Scientist: How does a binder cover a greasy patch between helices while satisfying the charged and polar groups around its rim? That is the problem posed by this IclR helix-turn-helix domain-containing protein from Halovenus.

The target sequence is: MTDTRVQSGWELVAAEDEAAAVIAGLLAVEPEREYTRSELADAAGVPLKTLYLVDIFEELATLGMLDRVDDPGAESEVCYRINEESDVYQAAHQFDEVVNDNR

The starting design, a 72-residue minibinder, is: SSEEEIKRRILRILLLIAYALLARLKKEIEDEERREKAIEKAIEAGTEIISEFLKVDAEDVRRVLEEFARAL

Colleague: The binder's first helix lays I13, L16, I17 and L21 across a target surface that includes I23, L63 and F95, while its arginines pair with acidic side chains nearby. Its other helices touch the flanks. All structures and binding effects here are computed predictions, not experimental measurements.

Scientist: Taking the best design so far as the baseline, what does the binder substitution I6R do?

Colleague: Predicted affinity rises, and this mutant becomes the baseline. In the first helix, isoleucine makes no lasting target contact, whereas arginine hydrogen-bonds to the backbone of target L63. Its long reach and polar tip probably suit this edge.

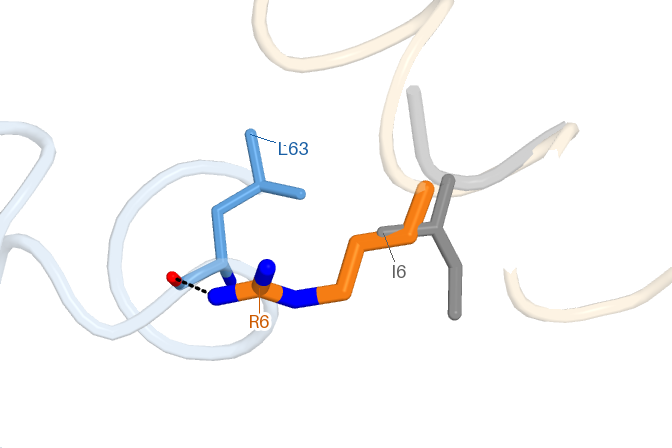
I6R beside target L63, with the old side chain gray, the new one orange and target residues blue. Here and below, any dashes link polar atoms that lie close in one sampled model; the text goes by what most predictions agree on, which may be fewer bonds.

Scientist: What about A18L+D60L+E67H?

Colleague: It is expected to be a far weaker binder and is dropped. The mutant cannot be placed reliably on the target. Binder D60 and E67 have no steady partners, but A18 rests against target F95, so leucine might crowd that spot, though no substitution is isolated.

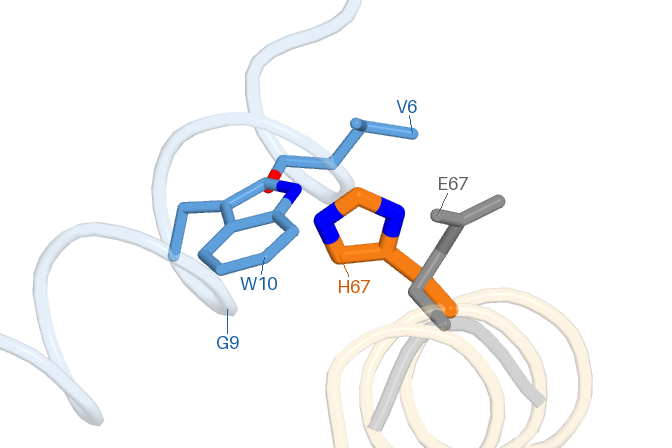
E67H near target V6, G9 and W10, with the mutant laid onto the earlier pose.

Scientist: And A42S, in the second helix?

Colleague: That is expected to enhance affinity greatly, and it is kept. Alanine only grazes target F95 and V99, while serine hydrogen-bonds to target N102, apparently supplying a polar partner with little added bulk. Binder R6 and R24 also gain hydrogen bonds, to the target's T62 backbone and N100 respectively.

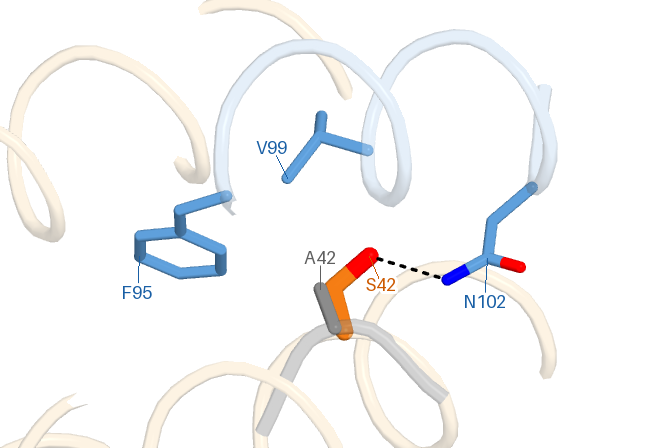
A42S with target F95, V99 and N102.

Scientist: How does R9Y+L14V+S42Y fare?

Colleague: Predicted affinity falls sharply, so the baseline stands. Binder R9 normally pairs with target E59, L14 touches target A92, and S42 bonds to target N102. No dependable arrangement emerges for the mutant. Tyrosine may be too large at position 42, but the blame could be shared.

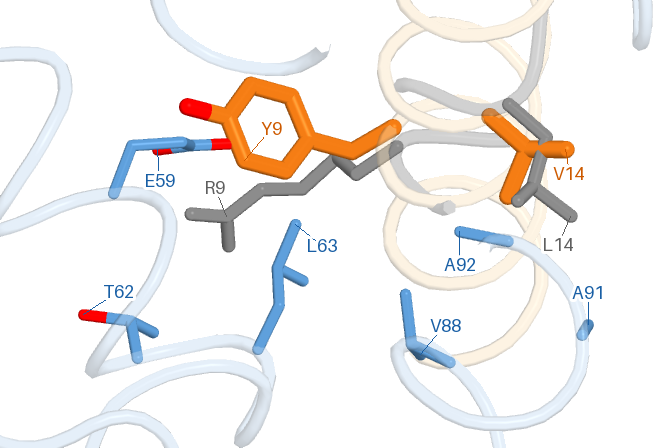
R9Y+L14V near target E59, L63 and A92, with the mutant laid onto the earlier pose.

Scientist: What happens with L21H+L25I+R63L?

Colleague: The modelled interface deteriorates badly, and the mutant is discarded, its placement uncertain. In the baseline, binder L21 and L25 cover the target helix around F95 and V99, while binder R63 has no steady contact. Polar histidine plausibly fits that greasy surface poorly.

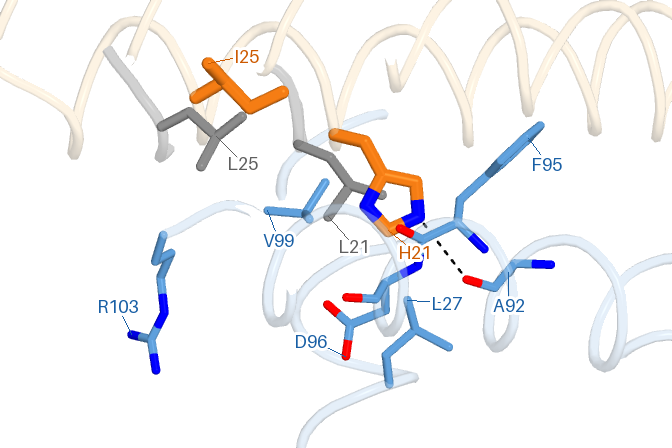
L21H+L25I with target F95, D96, V99 and R103.

Scientist: And G46E+I49T?

Colleague: This pair is expected to reduce affinity greatly and is not kept. Binder G46 lies close to target F95, and I49 contacts target A91, Q94 and F95. The new contacts cannot be trusted, but adding charge beside an aromatic ring while shrinking a hydrophobic neighbour could spoil the packing.

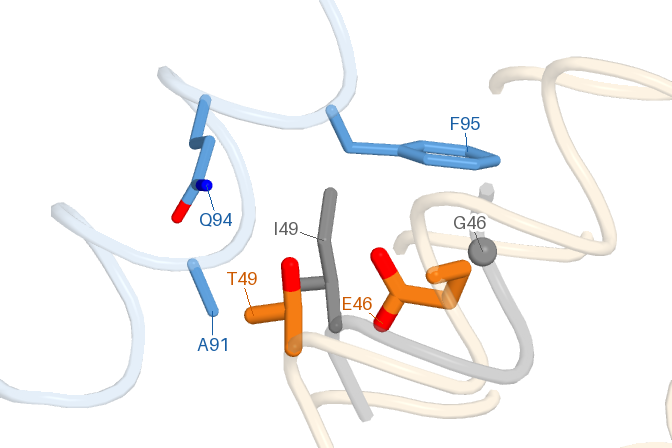
G46E+I49T with target A91, Q94 and F95.

Scientist: What does R6W+R8Y+F68L give?

Colleague: A much weaker binder is expected, so nothing carries forward. W6 stays against target T62 and L63 but loses arginine's backbone hydrogen bonds. Y8 reaches target R5, S8 and L12, where arginine only brushed D3 and T4, and position 68 trades target G9 and V13 for W10. The added packing may not repay the lost bonds.

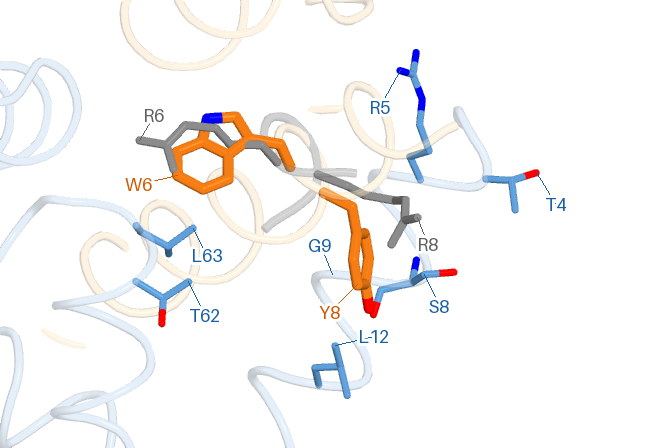
R6W+R8Y with target R5, S8, L12, T62 and L63.

Scientist: How about G46F+V64Y+F68H?

Colleague: Predicted affinity falls steeply, and the baseline holds. Unlike glycine, F46 presses against target F95, V98 and V99, but Y64 finds no steady partner and H68 loses most of phenylalanine's contact. The binder shifts, pulling its I13 off target I23 and L60. The new bulk seems to cost central packing.

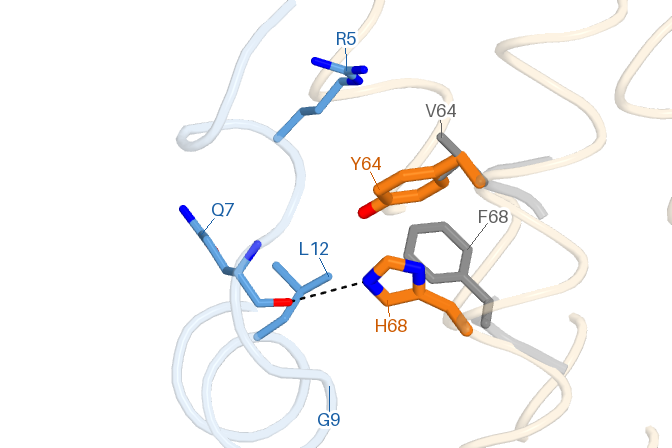
V64Y+F68H near target R5, Q7, G9 and L12, with the old binder laid onto the new pose.

Scientist: And R8Q+A45I+E67D?

Colleague: The modelled interface deteriorates severely, so these are left behind. Binder R8 makes only glancing contact, A45 meets target V98, and E67 hydrogen-bonds to the target's G9 backbone. Aspartate may fall short, or branched isoleucine may sit awkwardly, but without a credible complex the cause remains open.

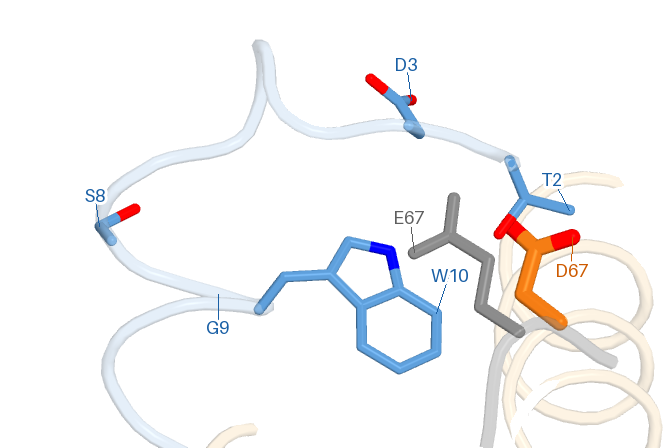
E67D with target S8, G9 and W10.

Scientist: What does K41S do?

Colleague: Predicted affinity is about unchanged, and lysine stays. Serine keeps only a faint touch on target N102, suggesting that lysine's packing there contributes little.

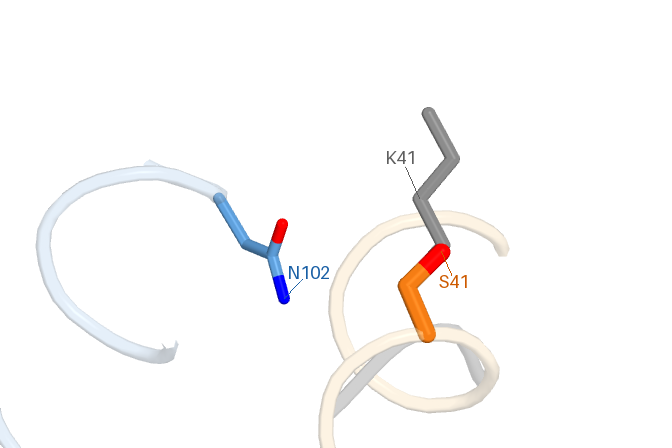
K41S beside target N102.

Scientist: What about Y19K+F68I?

Colleague: This is expected to be a stronger binder, and it becomes the baseline. Where tyrosine simply leans on target V13, lysine adds a salt bridge to target D17 and hydrogen bonds to the L12 and V13 backbone. Binder I68 retains phenylalanine's contacts with target G9 and V13. The new polar contacts are a plausible explanation, although the substitutions are not separated.

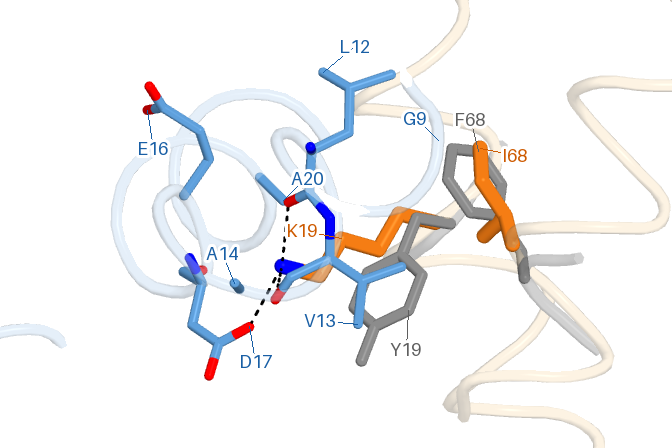
Y19K+F68I with target G9, L12, V13 and D17.

Scientist: And L25F?

Colleague: It is expected to reduce affinity, so leucine remains. Phenylalanine keeps the contacts with target V99 and R103 and adds N102. However, binder A38 loses its contact with N102, and binder E67 its bond to target G9. The ring may disturb its neighbours more than it helps.

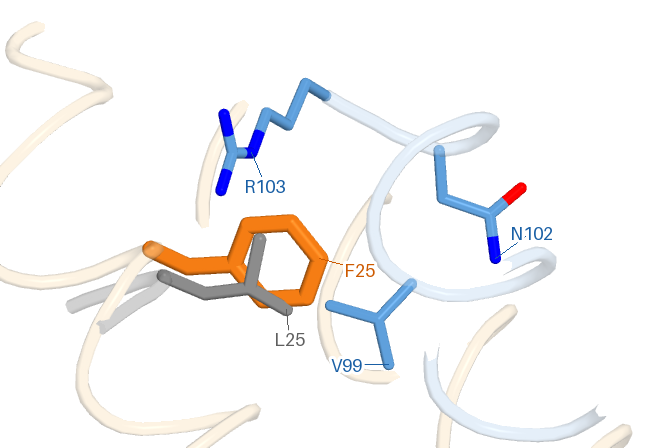
L25F with target V99, N102 and R103.

Scientist: How does K19R compare?

Colleague: Expected affinity is much the same, and the baseline keeps lysine. Arginine preserves the salt bridge to target D17, bonds to the V13 and A14 backbone and reaches W10. Either positive side chain appears to serve.

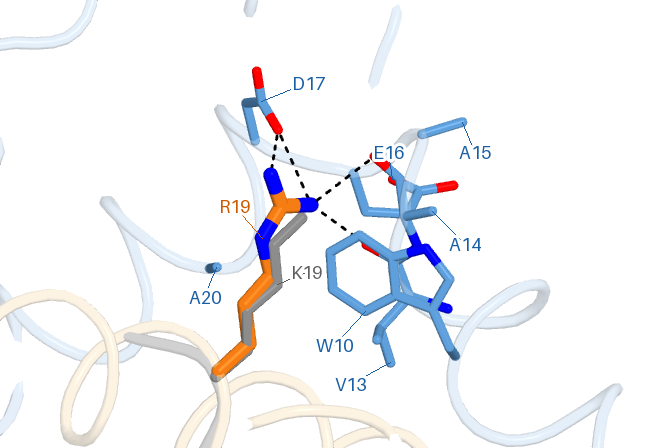
K19R with target W10, V13, A14 and D17.

Scientist: What happens with R9S?

Colleague: Predicted affinity holds roughly level, and the substitution is not adopted. Serine still touches target L63 but gives up the salt bridge to target E59. Binder R12 takes over that pairing, which may compensate.

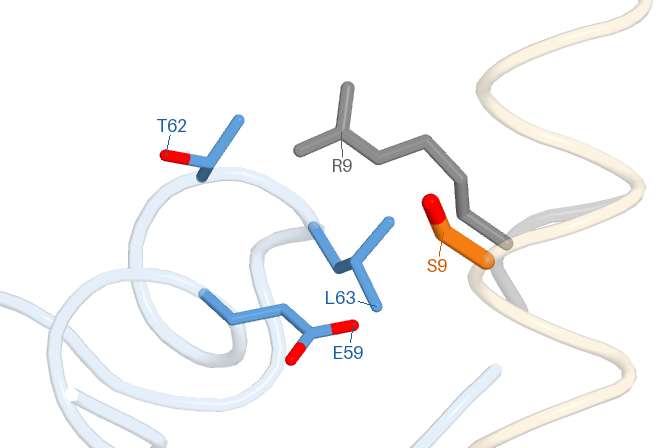
R9S with target E59, T62 and L63.

Scientist: And I17L+K37E+A71R?

Colleague: The modelled interface improves, and all three join the baseline. L17 keeps isoleucine's contacts with target I23 and A92 and extends to A24, L27 and F95. Position 37 has no steady contact either way, and R71 keeps alanine's contact with target W10 but leaves V13. Leucine's shape may fill the hydrophobic centre better, though its effect is not isolated.

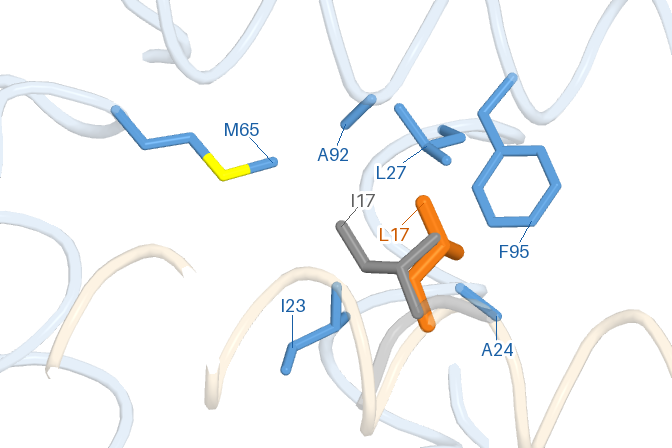
I17L with target I23, A24, L27, A92 and F95.

Scientist: What does A45Q do?

Colleague: Little change in affinity is expected, so alanine stays. Glutamine maintains contact with target V98 and adds a hydrogen bond to target N102. The contacts do not explain why that brings no gain.

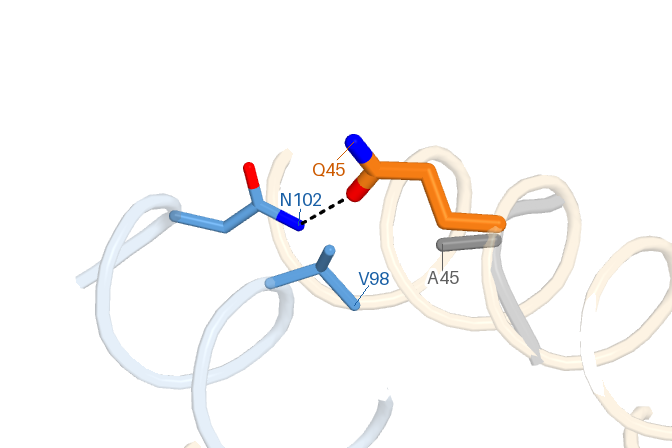
A45Q with target V98 and N102.

Scientist: Which design is best overall?

Colleague: The one carrying I6R+I17L+Y19K+K37E+A42S+F68I+A71R. It is expected to be a far stronger binder than the start, and its interface is modelled with confidence.

Its sequence is: SSEEERKRRILRILLLLAKALLARLKKEIEDEERREEAIEKSIEAGTEIISEFLKVDAEDVRRVLEEIARRL

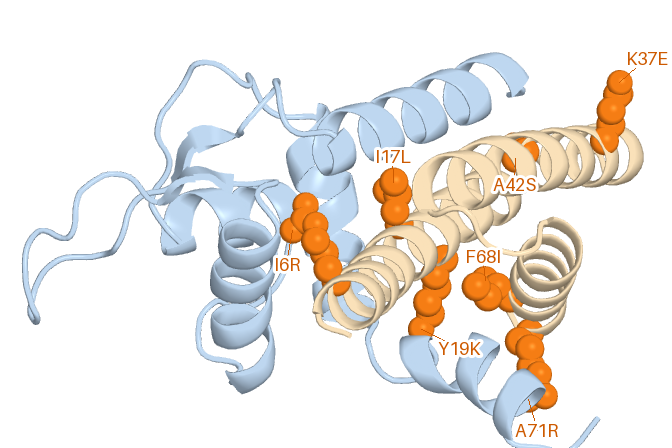
The final complex, with the target pale blue, the binder pale orange and side chains that differ from the start as orange spheres.

Scientist: So what does this target want from a binder?

Colleague: The predictions favor an aliphatic centre, with binder I13, L16, L17, L21 and I49 covering the target surface around I23, L63, A92 and F95. At the rim they favor well-placed polar groups: arginine at binder position 6 for the target's L63 backbone, lysine or arginine at 19 for target D17, and serine at 42 for target N102. Binder positions 9 and 41 tolerate serine, and 45 tolerates glutamine.

They disfavor phenylalanine at binder position 25. Less certainly, because those substitutions come in groups, they argue against bulk at 18, 42 and 46, all near target F95, and against polar replacements at 21 and 49. Extra contacts alone do not ensure higher predicted affinity, especially when they displace existing packing.